The starting design was a 77-residue, three-helix minibinder against a CdiI immunity protein domain-containing protein from Streptomyces, and it sat with its second helix laid along the target's surface. All structures and binding effects described here were computed, and none was measured.

Target sequence: MLEEETINYFRYEGARFLLSAFRHHLPGLPEERTLALEPALRSLWLAGERGGRTLYEVAAEVRLIADTLQPGRDTGAVLPDDVREMVAGWPTDEPWSVLHAVATHVESWKSGFVTKLSQAIPTSQELAHRFPQLREFLSNYYGQDGIATEDEMTEAEGLQLFIEECHRHPICLWTLPPVVAECSEALAIFQNENSLRRFFEDEHGLGSGTLTWADWLPLIAETFTAHMRAEHPPTWASA

Starting design: SNEQKVAISKALYAEVKEIVKKPKLTKEDRRKLIFYKTVLFSFYVNLLENGTPEQAETAKNIYENVKAFIDYVLRQQ

A model of the two together, with the target as the first chain:
């Protein structure tokens, strides 16, 4: 029963990410639209270089959305609710024309760091690619429907639950140290509570529970580190 | 080894498939599914960095299928 219906629901993940640039506002001029898409395109390009969905696949998703919305075309596709709601809010009678133009832009987009990397200002989404495991863990354990949230666990109790499950399977070496590293990186990049909260909570929907972010991230890192030190002495194979 | 990480990913995917067959999930079932989703992501990231492109693609597909299945099933509860 995890069948094609469930897979088809997430079929548009690349397009949904790209089109989030228009969630609150569709610019009136085509050049403003392409500028607004640039941060998301760079993120998608980087993800494709790491084995994610290619830009050609994302363009195909956008074209399918456009064709599905276009009168006289019967694709048989069912669009996700969030895509339909977003497009319904656009101030245009022909949203498929906008989407086709977007797909054409994506297809012709060249990897854009040709000479100006020192002038690039990272987007919130680009920075998010530096914290993949931390964000996944926080979302799954402390997000709206997260284990710790639903079961009304303290922050520390949720950490111990995850540690115990990792230890039992036993996969601690592969699951705990990467989160510690990402906590350290976040504390280095975001130098005060307001910056941490803006990034993790306001922009990316993660919560710190009853703690400040400046207290939460070190607690995660220290708790995972203490477990590794206590239970997993290092071993390795010499070459 | 990277081969063992792929094998673990496949085993966890099989566990997910067994749990989602149930018409109603217990709290323990929900915790297991969310734990497996979290761990499968960690293994995908590890294999992306350290495995072959084929191994990374396998782990990616497992994680994406598991995420889609879990998100769908939990929404139905």
């Amino acid at each position: 029963m995890l069948e094609e219906e469930t897979i088809n629901y997430f079929r548009y993940e690349g397009a949904r990410f790209l089109l989030s640039a228009f969630r609150h506002h569709l610019p009136g001029l085509p050049e403003e639209r392409t500028l607004a898409l640039e941060p998301a395109l760079r993120s998608l390009w980087l993800a494709g270089e790491r084995g994610g969905r290619t830009l050609y696949e994302v363009a195909a998703e956008v074209r399918l959305i456009a064709d599905t919305l276009q009168p006289g075309r019967d694709t048989g596709a069912v669009l996700p609710d969030d895509v339909r709601e977003m497009v319904a809010g656009w101030p245009t009678d022909e949203p498929w024309s906008v989407l086709h133009a977007v797909a054409t832009h994506v297809e012709s987009w060249k990897s854009g760091f040709v000479t100006k990397l020192s002038q690039a200002i990272p987007t919130s989404q680009e920075l998010a690619h530096r914290f993949p495991q931390l964000r996944e863990f926080l979302s799954n354990y402390y997000g709206q429907d997260g284990i710790a949230t639903e079961d009304e666990m303290t922050e520390a109790e949720g950490l111990q639950l995850f540690i115990e499950e990792c230890h039992r399977h036993p996969i601690c070496l592969w699951t705990l140290p990467p989160v510690v590293a990402e906590c350290s990186e976040a504390l280095a990049i975001f130098q005060n509570e307001n910056s941490l909260r803006r990034f993790f909570e306001d922009e990316h929907g993660l919560g710190s529970g009853t703690l400040t972010w400046a207290d939460w991230l070190p607690l995660i890192a220290e708790t995972f580190t203490a477990h590794m030190r206590a239970e997993h002495p290092p071993t390795w194979a010499s070459a | 080894s990277n081969e063992q990480k792929v094998a673990i990913s496949k085993a966890l995917y099989a566990e997910v498939k067994e749990i989602v067959k149930k018409p109603k999930l217990t709290k323990e079932d929900r915790r297991k599914l969310i734990f497996y989703k979290t761990v499968l992501f960690s293994f995908y990231v590890n294999l992306l960095e350290n495995g072959t492109p084929e191994q990374a693609e396998t782990a990616k597909n497992i994680y994406e299928n598991v995420k889609a299945f879990i998100d769908y099933v939990l929404r139905q509860q």

At one end of helix 2, binder R30 hydrogen-bonded to the backbone of target D145, and binder R31 formed a salt bridge with target D151. In the middle, binder I34, F35, T38, V39 and F43 covered a largely nonpolar surface that included target F137, I147, F162, I171 and W174. Binder F41, S42 and V45 gathered around target Q133. From the flanking helices, binder K5 rested against target W174 and binder Y63 hydrogen-bonded to target E136.

Each variant was made from the working design, meaning the best so far, and compared with it.

## A68M

A68M was predicted to be harmless, but offered no gain and was not kept. On binder helix 3, alanine had only grazed target T6 and F10, whereas the longer methionine settled against both. Extra packing at this spot, away from the main interface, apparently counted for little.

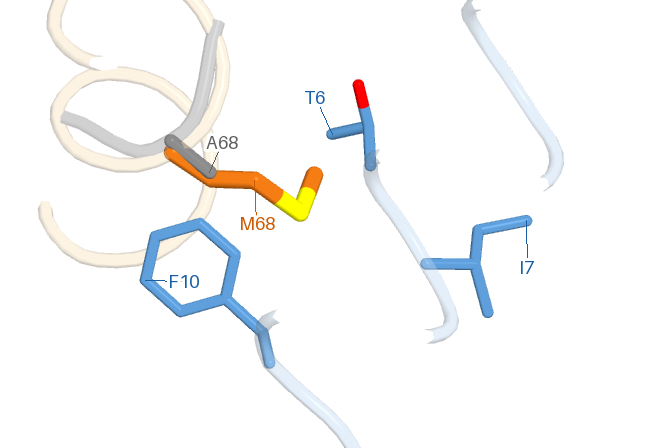
A68M beside target T6, I7 and F10, with the old side chain in gray, the new one in orange and target residues in blue. Dashes in these pictures mark polar contacts in a single prediction; the text counts only contacts that most of the models share.

## F41Y/K60A

F41Y/K60A came out behind in the prediction and was dropped. On helix 2, tyrosine kept the phenylalanine's contacts with target P132 and E136 but lost Q133. On helix 3, alanine no longer reached target G52 as lysine had. Binder E28 also ended up near target E165, bringing like charges together. Any of these changes could have contributed.

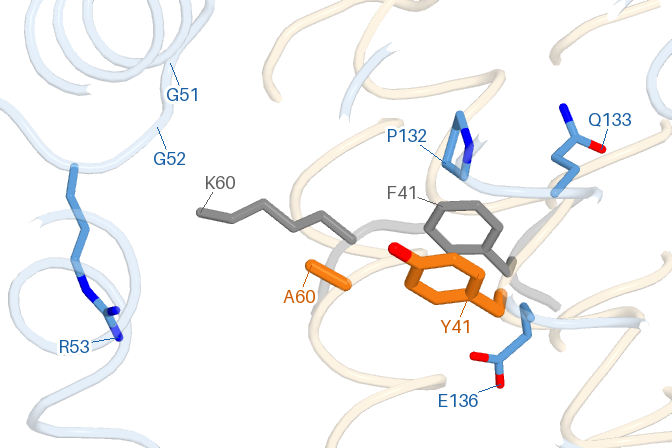
F41Y/K60A with target G51, G52, R53, P132, Q133 and E136.

## K5L/R31S

K5L/R31S scored level with the working design, which stayed as it was. Leucine on helix 1 lay against target W174, as lysine had. Serine on helix 2 gave up the salt bridge to target D151 and most of the contact with I147. Meanwhile, binder I34, V39 and N46 picked up packing against target Y141, F162 and W174, respectively, so the salt bridge was probably either dispensable or compensated for.

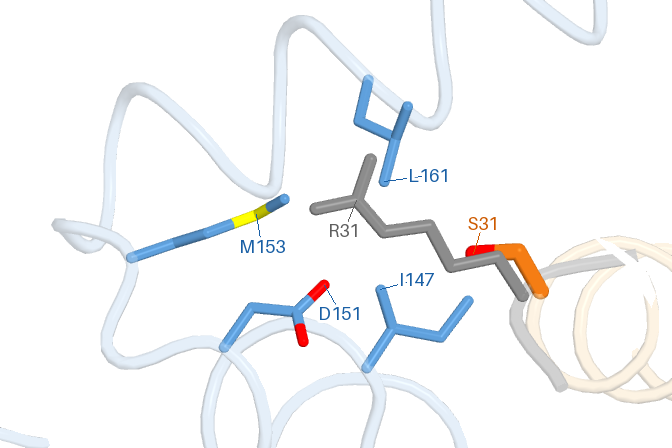
R31S with target I147, D151, M153 and L161.

## L12F/Y13R

L12F/Y13R was predicted to stabilize the complex and became the working design. Both positions lie on binder helix 1. L12 had made no lasting contact, but phenylalanine reached target H169 and I171. Y13 had skimmed target L2, and arginine found no regular partner. Binder I34 also gained contact with target Y141. The larger ring at position 12 plausibly extended the nonpolar interface, although neither edit was tried alone.

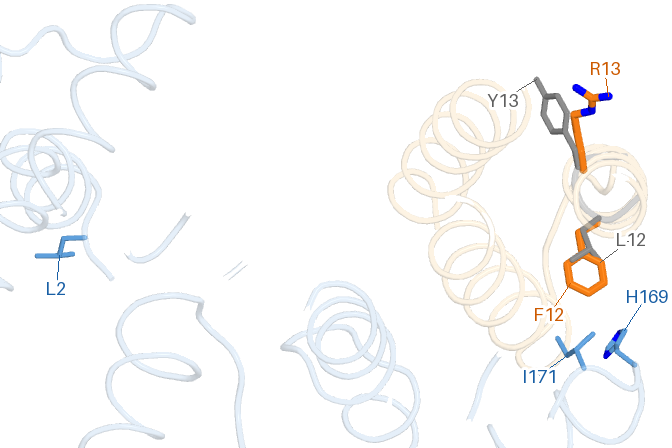
L12F/Y13R with target L2, H169 and I171.

## F12Y

Predicted affinity was about the same with F12Y, and phenylalanine stayed. Tyrosine still lay against target H169 and added a hydrogen bond to it, but lost target I171, which binder F35 now touched. The site seemed to accept either aromatic ring, with no net reward for the hydroxyl.

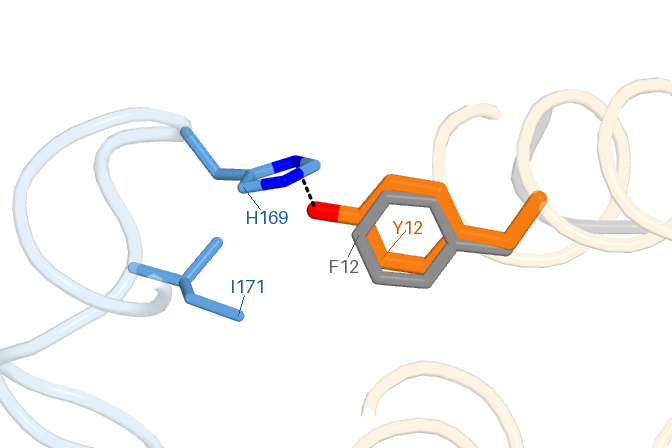
F12Y beside target H169 and I171.

## S1G

S1G came out ahead in the prediction and was carried forward. At the binder's N-terminus, serine and glycine alike only brushed target W174, so the contacts do not explain the gain.

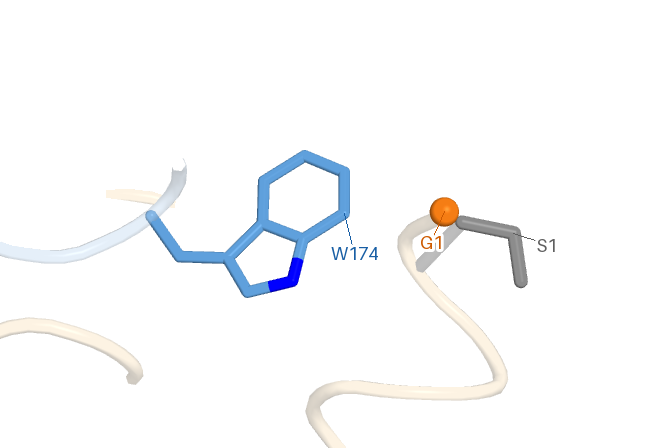
S1G near target W174.

## K27N/Y63K

K27N/Y63K was expected to reduce affinity and was set aside. On helix 2, asparagine hydrogen-bonded to target D151, where lysine had simply rested against it. On helix 3, the tyrosine's hydrogen bond to target E136 disappeared, and the new lysine made no consistent contact. Gains elsewhere, including a salt bridge from binder K67 to target E136, did not rescue the variant. Losing the tyrosine may have been the cost, but the paired edits leave that open.

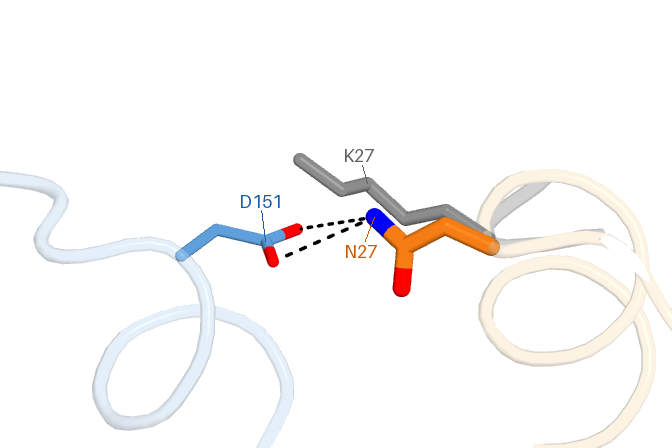
K27N beside target D151, with the old binder overlaid on the new pose.

## V45I

The prediction was essentially unchanged by V45I, so valine remained. Both side chains sat against target P132 and Q133 from helix 2, and isoleucine's extra carbon found no new partner.

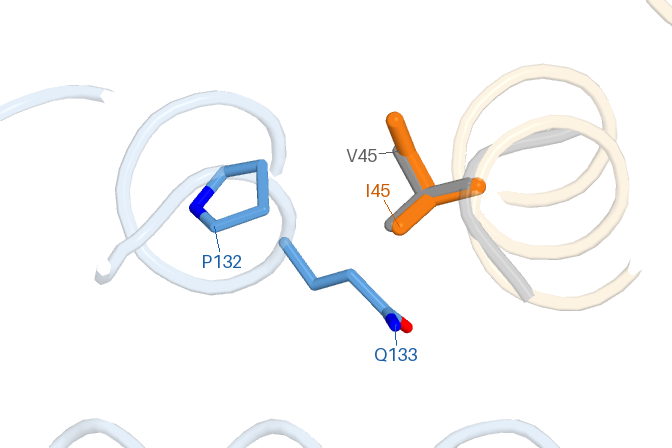
V45I with target P132 and Q133.

## N46Q

N46Q was predicted to be helpful and joined the working design. Asparagine, late in helix 2, had no stable hold on the target. Glutamine hydrogen-bonded to target Q133 and to the backbone of W174, presumably because its additional methylene brought the amide within reach. The gain came even though binder S42 lost its hydrogen bond to target Q133 and binder T38 lost contact with target Y141.

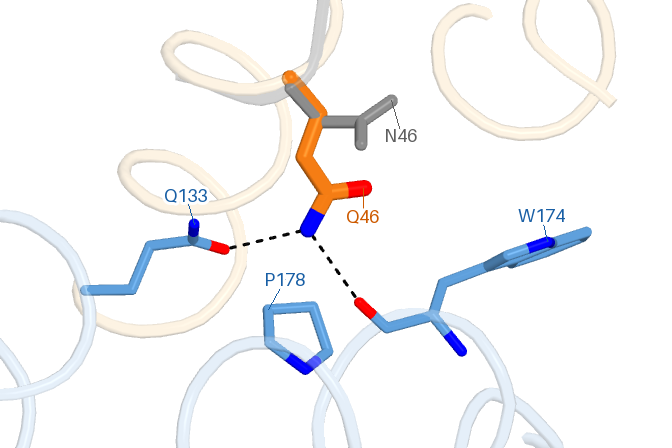
N46Q with target Q133, W174 and P178.

## R31H

R31H scored neither above nor below the working design and was not adopted. Histidine preserved the arginine's packing against target I147 and L161 and replaced the salt bridge to D151 with a hydrogen bond. As with the serine variant, this suggested that binder position 31 did not require a positive charge.

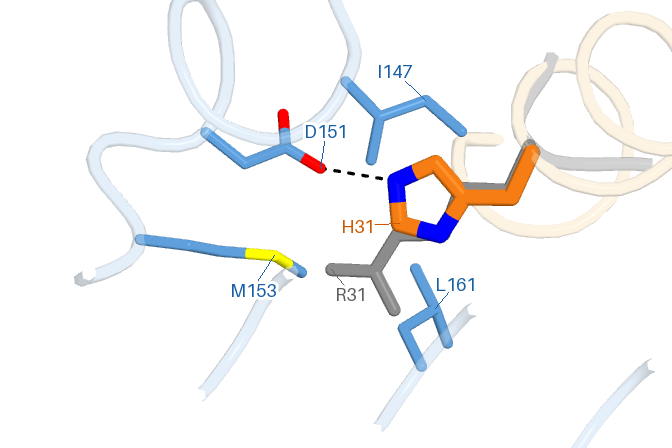
R31H with target I147, D151, M153 and L161.

## Q4V

Q4V was expected to leave affinity about where it was, and glutamine was retained. Either residue leaned on target W174 from helix 1, so this contact with the broad indole ring appeared to tolerate both polar and nonpolar side chains.

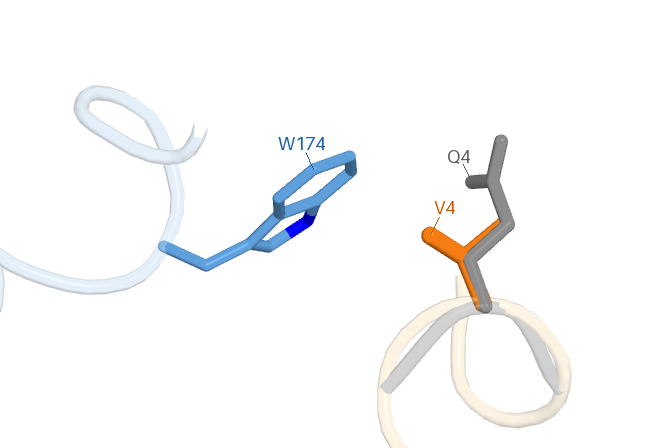
Q4V beside target W174, with the old binder superimposed on the new pose.

## R31L/F43L

R31L/F43L was predicted to be very harmful and was discarded. L31 still packed against target I147 and L161 but could not pair with D151, and binder K27 lost its contact with that aspartate too. Further along helix 2, F43 had spanned target I171 and W174, whereas the smaller leucine scarcely reached W174 and lost I171. New contacts, including a salt bridge from binder R30 to target E150, did not make up the difference. Because other variants had tolerated losing R31, the missing ring at 43 is the likelier cause, though F43L was never tried alone.

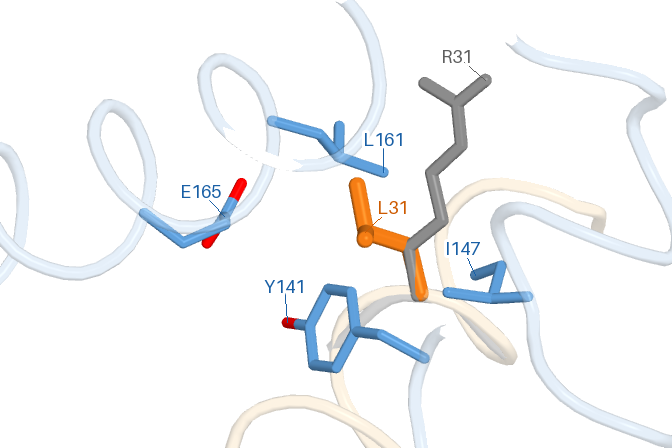
R31L with target Y141, I147, L161 and E165, with the old binder overlaid on the new pose.

## F35W

F35W came out even in the prediction and was not taken up. Phenylalanine on helix 2 already lay against target F162, E165, C166 and H169, and tryptophan added I171. Elsewhere, binder T38 gained contact with target Y141, and binder R30 traded its hydrogen bond to the target D145 backbone for a salt bridge with E150. The site seemed to have room for a larger ring without needing one.

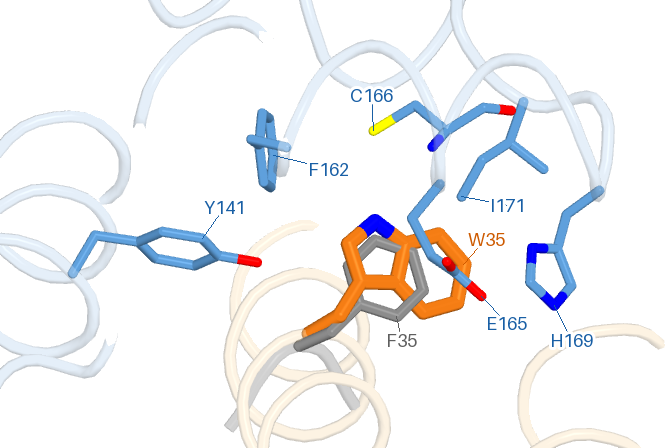
F35W among target Y141, F162, E165, C166, H169 and I171.

## K5L/Q46L

Together, K5L/Q46L were predicted to be neutral, and neither edit was kept. L5 again took over the lysine's contact with target W174. L46 packed against that same tryptophan in place of the glutamine's hydrogen bonds. Binder S42 regained its hydrogen bond to target Q133 and binder T38 and V39 added packing, while binder F43 lost touch with target W174. Nonpolar contact and these rearrangements may have substituted for the polar bonds at position 46.

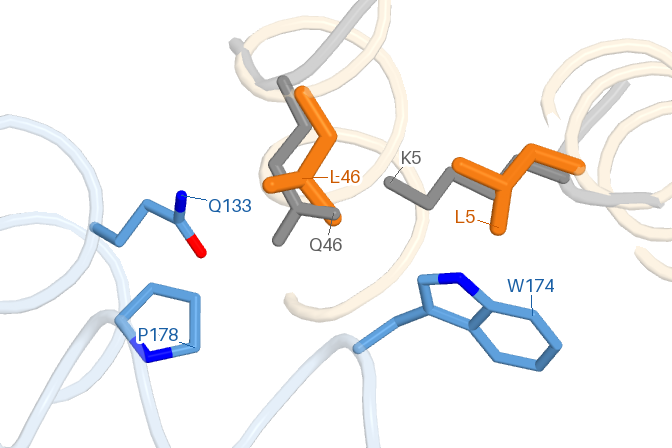
K5L/Q46L with target Q133, W174 and P178, with the old binder superimposed on the new pose.

## Y36F

Y36F made no appreciable difference to the prediction, so tyrosine stayed. Either ring on helix 2 made only glancing contact with target H169, suggesting that the hydroxyl did little at the interface.

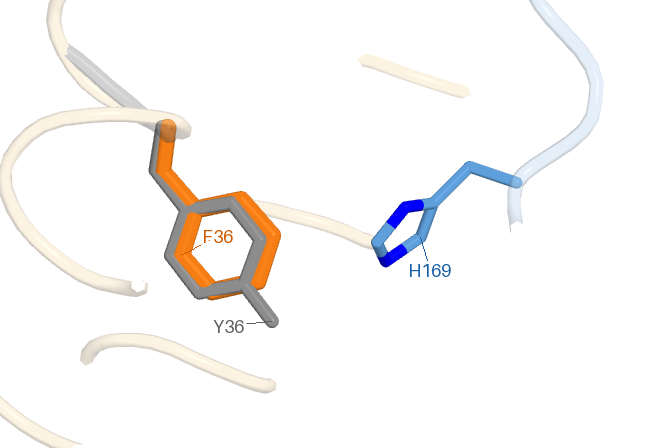
Y36F near target H169.

## The final design

The best design overall carried S1G/L12F/Y13R/N46Q. It scored far above the starting design, and its interface was predicted with confidence.

Final design: GNEQKVAISKAFRAEVKEIVKKPKLTKEDRRKLIFYKTVLFSFYVQLLENGTPEQAETAKNIYENVKAFIDYVLRQQ

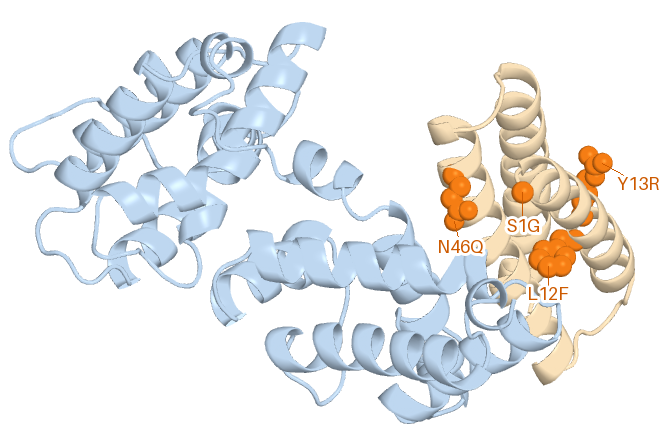
The whole final complex, with the target in pale blue, the binder in pale orange and the side chains that differ from the start as orange spheres.

## What this target wants from a binder

The predictions favored a nonpolar face on binder helix 2, with aromatic rings around target F162, H169, I171 and W174. Phenylalanine or tryptophan served at binder position 35, and phenylalanine appeared important at 43. On helix 1, phenylalanine or tyrosine at 12 extended that face. Binder I34, T38 and V39 filled its middle, with T38 hydrogen-bonding to target N140, but these were never varied.

At the edges, the predictions favored a side chain at binder position 46 that could reach target W174: glutamine through a backbone hydrogen bond, or leucine, tried only alongside K5L, through packing. Glycine was preferred to serine at position 1 for no evident reason. Binder position 31 accepted arginine or histidine opposite target D151, and the substitutions tried at 4, 5, 36, 45 and 68 brought no predicted gain.

The clearest change to avoid was R31L/F43L, probably because it removed the ring lying against target I171. The predictions also disfavored F41Y/K60A and K27N/Y63K. Each altered a binder aromatic next to target E136, so keeping F41 and Y63 is the cautious choice, although their partner edits may share the blame.